# Designing a minibinder against a collagen-like protein

The target is a collagen-like protein from Bacteroidota, possibly a single domain of it.

Target sequence: MFISCKGKDGAVGPAGAKGDPGAQGTAGAKGETGTANVIYSEWLAIPAPAANTPVRKNFSFMAPKITQEIVDKGHVYGYLKHSTGAVVPLPYASSYTYTSTGEQAGSYLNTILVGLGGISLNQDWLTPGTVQPAFANATGIVGGYVNFRYVIIPGGVSARVASLDYTDYEAVKKFYNLPD

Starting binder: DIEKTIKVYKSDDGRYLLIFYIKKKGGKKIFPILVDFYLPKKDESKLPKIIEKQEKYARKLFKKLN

Predicted structure:
């Protein structure tokens, strides 16, 4: 899971979850006075990859509340919880570093794609040339992440909602009163 | 002309996560760049140098992506 300082880059990634249909999302309560309705998930386990190639890892999450109206007019934001407890917004880029030297072995991009009833989480290797074996051969998510949460904002949002910095999870959590 | 903030997280077992929040001065989009690694206790004095090196890589990656 982590980059090891005493050896080759990375141990075998965390064991992938056995493939169940994606975890159920929890509809969010209506916000406090002055906030838009929000729909959010529990912190979902990350399933085994739906697709896995040397350059791409794909993970599917069911999100039944993502209707055509949400796709057309809404916004969906994703967050990953790291094993350190940090919460990281999507999209982001990752540096893959050799543990023995601290030198960068490459980089990869982490994104979500939103569709009817579902979200794809993708990790894509960016660096030209040989893909780092620990990424190429990973059987699960790369980078020490343990959970995924999504937040759905229906269309018709106020200017205040539109100005919120969705890369700042603590601000989002406070604004919408999201549970731990 | 680039603004940045770093956050550093550590787990009890020595796993570190660095998050570089980078944006162009005057820009509105923050793009996070992450590095995670294990650092044994005996090597913790190296952390400042590791952070400096990783910041250089993060700036390069930000420029490539933006």
């Amino acid at each position: 899971m982590f980059i090891s300082c005493k050896g080759k880059d990375g141990a075998v990634g965390p064991a992938g979850a056995k493939g169940d249909p994606g975890a159920q999302g929890t509809a969010g309560a209506k916000g406090e006075t002055g906030t838009a309705n929000v729909i959010y998930s529990e912190w979902l386990a990350i399933p085994a990859p739906a697709a896995n190639t040397p350059v791409r890892k794909n993970f599917s999450f069911m999100a039944p509340k993502i209707t055509q109206e949400i796709v057309d007019k809404g916004h969906v934001y994703g967050y990953l919880k790291h094993s350190t407890g940090a919460v990281v917004p999507l999209p982001y880029a990752s540096s893959y570093t050799y543990t023995s030297t601290g030198e960068q072995a490459g980089s990869y991009l982490n994104t979500i794609l939103v569709g009817l009833g579902g979200i794809s989480l993708n990790q894509d290797w960016l660096t030209p040339g040989t893909v780092q074996p620990a990424f190429a051969n990973a059987t699960g998510i790369v980078g020490g992440y343990v959970n995924f949460r999504y937040v759905i904002i229906p269309g018709g949002v106020s200017a205040r909602v539109a100005s919120l910095d969705y890369t700042d999870y603590e601000a989002v959590k406070k604004f919408y009163n999201l549970p731990d | 002309d680039i603004e940045k903030t770093i956050k550093v997280y550590k787990s009890d077992d020595g796993r570190y996560l660095l998050i570089f929040y980078i944006k162009k001065k005057g820009g509105k989009k923050i793009f996070p760049i992450l590095v995670d690694f294990y650092l044994p206790k005996k090597d913790e004095s190296k952390l400042p140098k590791i952070i400096e090196k990783q910041e250089k890589y993060a700036r390069k990656l930000f420029k490539k992506l933006n």

All structures and changes in binding described here are computed predictions, not measurements.

## 1. Position 36

What does D to E at position 36, in the binder's third strand, do? The candidate is far superior by the score and becomes the parent sequence.

The binder's D36 only packs against target G143. E36 keeps that contact and, in a shifted pose, also rests against target H82 and hydrogen-bonds to both H82 and the backbone of G144. The charge is unchanged, so the extra methylene probably brings the carboxylate within reach of these partners.

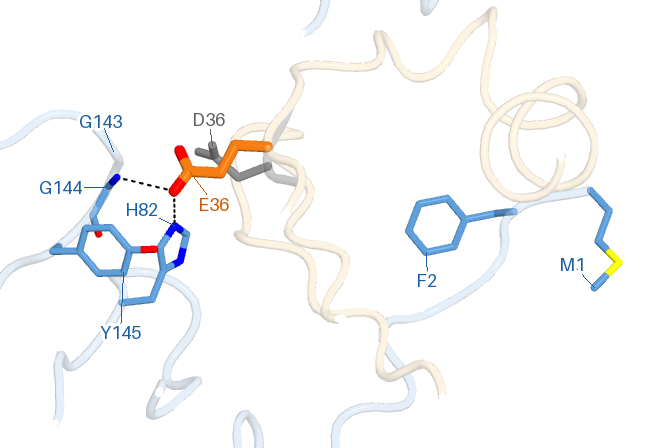
D to E at position 36, with the old side chain gray, the new one orange and target residues, including H82, G143 and G144, blue. Each close-up shows one of several predicted models, with close polar atoms joined by dashes; the text counts only contacts that most of the models share.

## 2. Positions 10, 31 and 44

How does the binder fare with K to P at position 10, F to M at 31 and E to K at 44? By the score it is far inferior, and the parent sequence stays.

In strand 3, F31 lies against target P91, Y92 and A93. Methionine keeps only Y92 and adds L109, while binder E36 stops packing on H82. Position 10 loses a marginal contact with target T84, and position 44 has no steady contact either way. Losing the flat ring may hurt, but so may proline, which removes a backbone hydrogen-bond donor from strand 1.

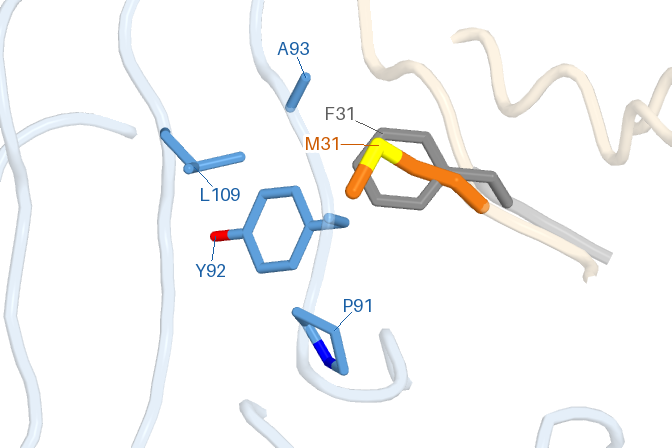
F to M at position 31, with target P91, Y92, A93 and L109.

## 3. Positions 34, 35 and 54

What follows from L to T at position 34, V to F at 35 and Q to K at 54? This candidate is superior by the score, and all three replacements carry forward.

T34 keeps the backbone hydrogen bonds that pair strand 3 with target A93 and S95. It gives up leucine's contact with V88, but its hydroxyl allows a hydrogen bond to S94. F35 packs against target S95, which valine hardly reached. In the helix, K54 keeps a bond to the target's G102 backbone and packs on T97, where glutamine made a hydrogen bond. The pose also moves, bringing binder Y21 onto target P89, and this comparison cannot divide the credit.

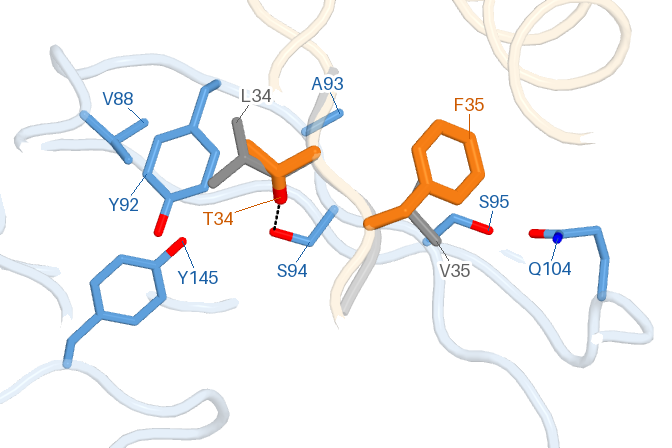
L to T at position 34 and V to F at 35, with target V88, Y92, A93, S94 and S95.

## 4. Positions 11, 15 and 31

Now take S to V at position 11, R to Q at 15 and F to Y at 31: where does that leave us? The score rates the candidate far inferior, so it is set aside.

The binder sits differently. Y31 holds none of phenylalanine's contacts with target P91, Y92, A93 and L109. Q15 lets go of target H82, and V11 contacts H82 instead of T84. Binder E36 also loses its bond to the target's G144 backbone. The added hydroxyl may suit the largely nonpolar patch poorly, although either of the other replacements could have caused the shift.

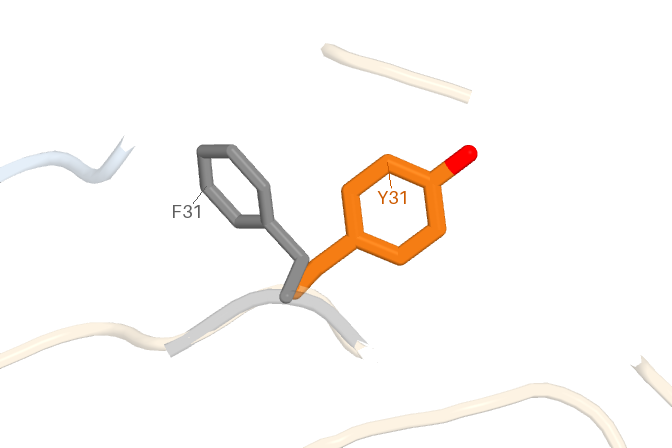
F to Y at position 31, with the old binder laid onto the new pose and no target residue close enough to draw.

## 5. Positions 52, 57 and 66

What about E to K at position 52, Y to T at 57 and N to Q at 66? The result is superior by the score and takes over as the parent sequence.

On the binder's helix, T57 still packs against target Q104 but lacks tyrosine's hydrogen bond to S107. Positions 52 and 66 make no steady target contact before or after. Elsewhere, binder F31 and L65 lose touch with target L109 and L126, respectively. The contacts do not explain this gain.

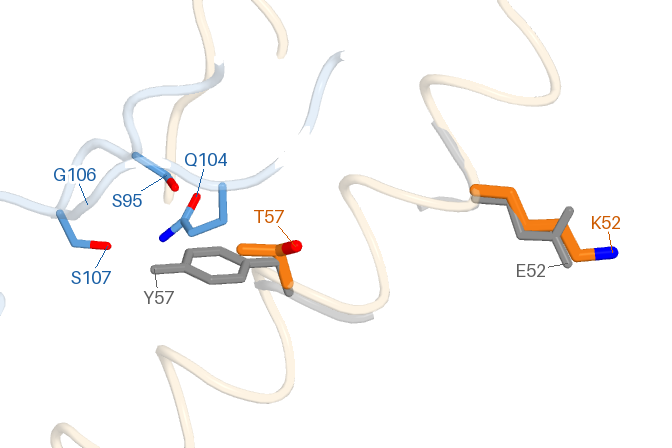
Y to T at position 57 and E to K at 52, with target S95, Q104, G106 and S107.

## 6. Position 9

What is the effect of Y to V at position 9, in strand 1? Alone, this replacement makes the candidate far inferior by the score, and Y9 is retained.

Tyrosine spans target T84 and A86, whereas valine reaches only T84. The pose shifts much as in candidate 4: binder Y21 leaves target P89, and E36 loses its packing on H82 and its bond to G144. The large ring seems to help seat the binder so that these other contacts can form.

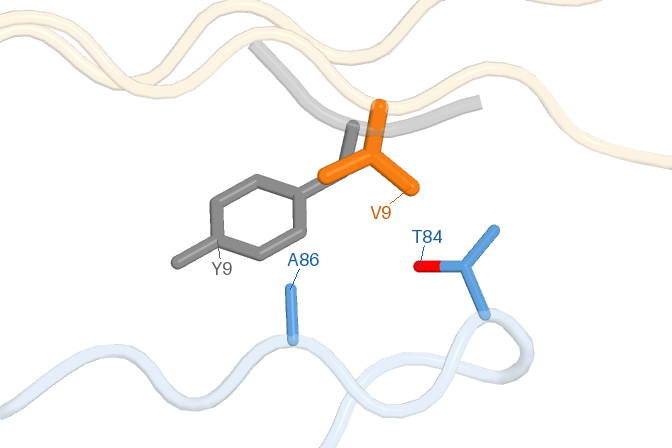
Y to V at position 9, with target T84 and A86.

## 7. Positions 15, 21 and 36

Suppose we combine R to Y at position 15, Y to I at 21 and E to Y at 36: what happens? The candidate is far inferior by the score and goes no further.

Its placement on the target is too uncertain to read new contacts from. We know only what is replaced: the binder's R15 at the fringe of the target's H82 region, the Y21 ring on P89, and the E36 carboxylate bonded to H82 and G144. Losing the last two is a plausible cause.

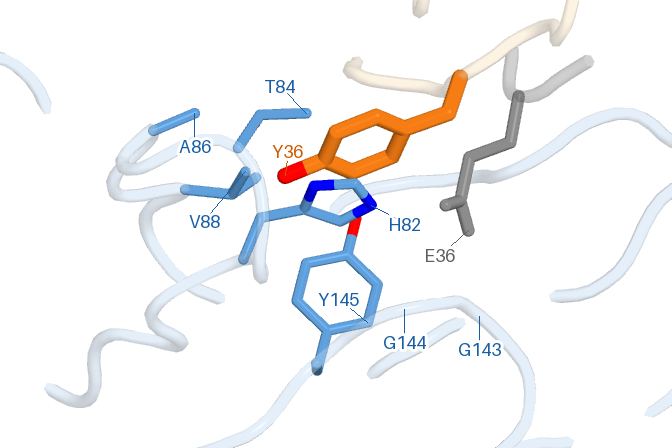
E to Y at position 36, with the candidate laid onto the parent sequence's pose near target H82, G143 and G144.

## 8. Positions 15, 32 and 36

How do R to H at position 15, P to A at 32 and E to A at 36 compare? Together they are far inferior by the score, leaving the parent sequence in place.

Again, no reliable binding arrangement emerges. In the parent sequence, P32 nestles against target P89 and Y92, and its backbone bonds to A93. Alanine offers less surface there, and at position 36 it cannot make side-chain hydrogen bonds. Either loss could matter, and the replacement of the lightly engaged R15 cannot be excluded.

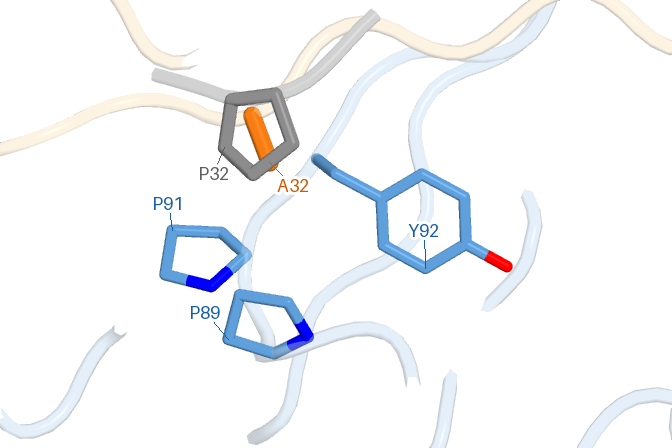
P to A at position 32, with target P89, P91 and Y92.

## 9. Position 50

What comes of I to V at position 50, in the helix? The score is about level, and I50 stays.

Isoleucine has no steady target contact. With a shift in pose, valine just grazes target S100 and T101, while binder K54 stops packing on T97. One methyl group at this peripheral position appears to matter little.

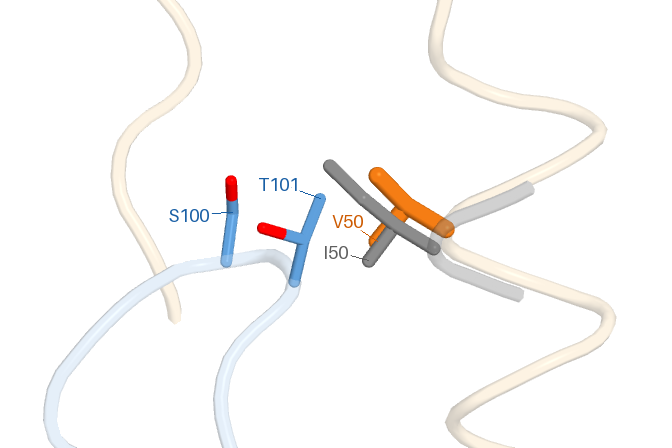
I to V at position 50, with target S100 and T101.

## 10. Position 38

And Y to D at position 38, in strand 3? The candidate is comparable by the score and is not carried forward.

Exchanging an aromatic ring for a small acid is chemically drastic, but neither makes steady contact with the target. That probably explains the tolerance, just two positions from the binder's E36.

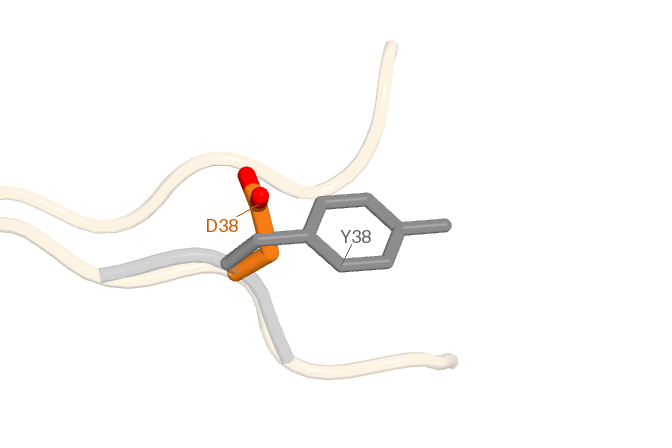
Y to D at position 38, with no target residue near enough to draw.

## 11. Position 54

What does K to R at position 54 change? By the score, very little, so the parent sequence keeps lysine.

In the current model K54 both packs against target T97 and hydrogen-bonds to it, and arginine does the same. Each offers a long, flexible stem ending in a hydrogen-bond donor, which seems sufficient here.

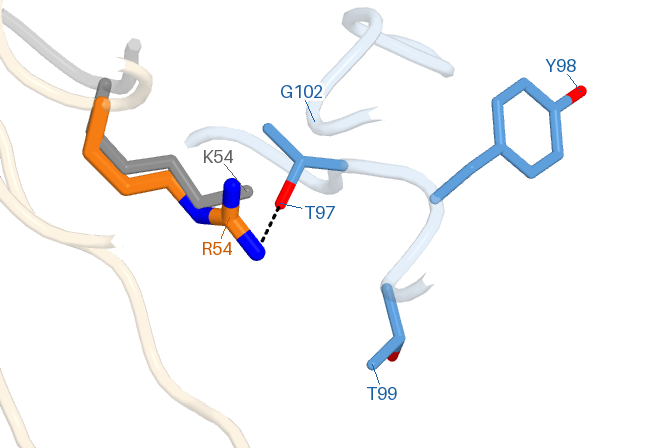
K to R at position 54, with target T97, Y98, T99 and G102.

## 12. Position 36

What happens with E to R at position 36? This candidate is far inferior by the score, and glutamate remains.

Arginine packs on target G143 and bonds to its backbone, but loses both H82 and G144. Binder K54 also stops packing on T97. Arginine donates hydrogen bonds where glutamate accepts them, so the site likely wants an acceptor. Recalling the shorter aspartate, we can infer that both reach and chemistry count.

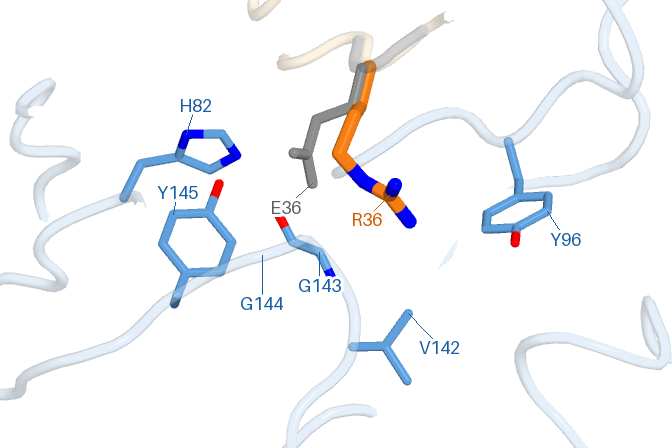
E to R at position 36, with target H82, G143, G144 and Y145.

## 13. Position 35

Where does F to H at position 35 lead? The two sequences are roughly tied by the score, and F35 is kept.

Phenylalanine lies against target S95 and T97, while histidine instead hydrogen-bonds to S95. Binder K54 again loses its packing on T97. The new polar contact may offset the lost packing on this hydroxyl-rich surface.

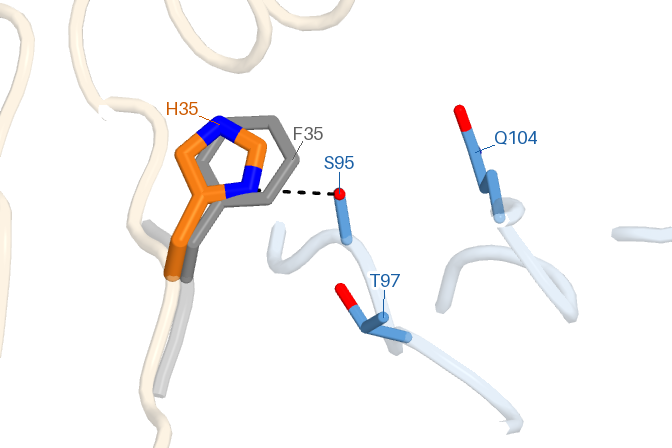
F to H at position 35, with target S95, T97 and Q104.

## 14. Positions 15, 33 and 36

What do we get from R to K at position 15, I to V at 33 and E to Y at 36? The score places the candidate far below the parent sequence, and it is dropped as inferior.

Y36 packs against target H82 and G143 but makes neither of glutamate's hydrogen bonds. K15 has no steady contact, and V33 brushes target A93 as isoleucine did. The pose shifts, and binder K54 loses its hold on T97. Though not isolated here, the replacement at 36 is the likeliest cause, suggesting that packing cannot substitute for those bonds.

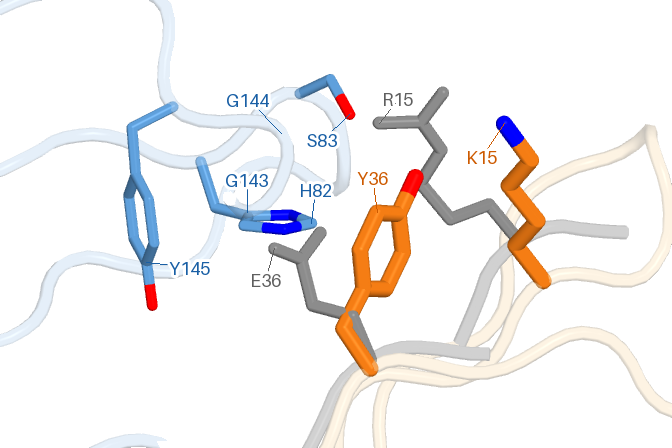
E to Y at position 36 and R to K at 15, with target H82, S83, G143 and G144.

## 15. Position 34

What does T to L at position 34, restoring the starting residue, do? The candidate is far inferior by the score, so threonine stays.

Leucine regains target V88 and keeps the packing on Y92 and the backbone bonds to A93 and S95. What disappears is the hydrogen bond to S94. This single replacement isolates the value of T34 and suggests that a small hydroxyl-bearing side chain suits the site better than added hydrophobic bulk.

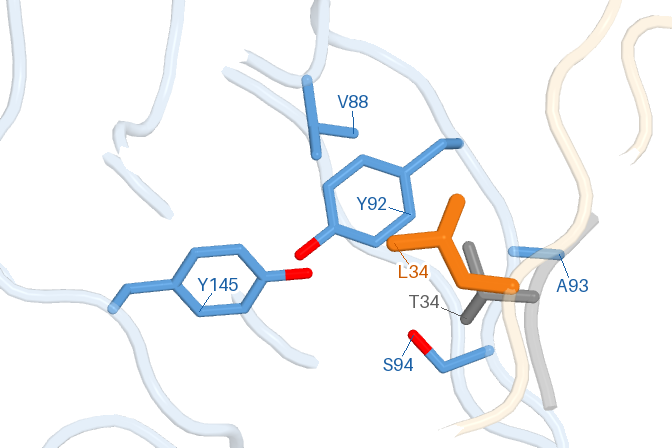
T to L at position 34, with target V88, Y92, A93 and S94.

## What does this target want?

The best design is candidate 5, which includes the replacements from candidates 1 and 3. It is far superior to the start by the score, and its interface is predicted with confidence.

Final binder: DIEKTIKVYKSDDGRYLLIFYIKKKGGKKIFPITFEFYLPKKDESKLPKIIKKKEKTARKLFKKLQ

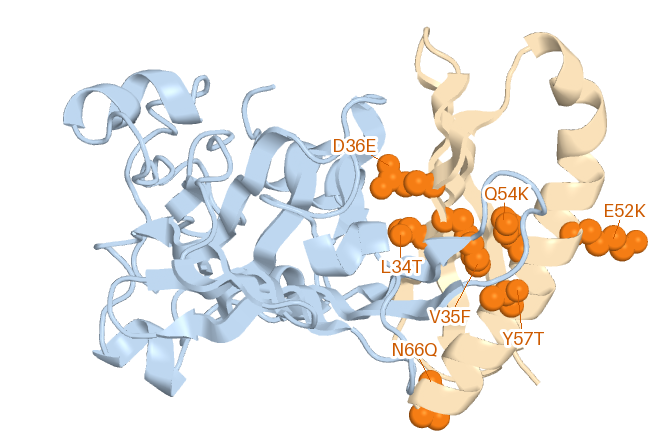
The whole final complex, with the target pale blue, the binder pale orange and side chains that differ from the start as orange spheres.

The predictions favor a binder whose third strand pairs, through the backbone at positions 32 and 34, with target A93 and S95. Single replacements give the clearest support to three side chains: glutamate at 36 to reach target H82 and G144, threonine at 34 to bond with S94, and tyrosine at 9 to cover T84 and A86. The binder's Y21, F31 and P32 pack around target P89 to A93 and look worth keeping, though they were changed only in combinations.

There is more latitude elsewhere on the binder. Position 35 accepts phenylalanine or histidine, position 54 accepts lysine or arginine against target T97, and positions 38 and 50 tolerate the replacements tried. For predicted binding, avoid a shorter acid or an arginine at 36, and probably tyrosine or alanine there too, along with leucine at 34 and valine at 9.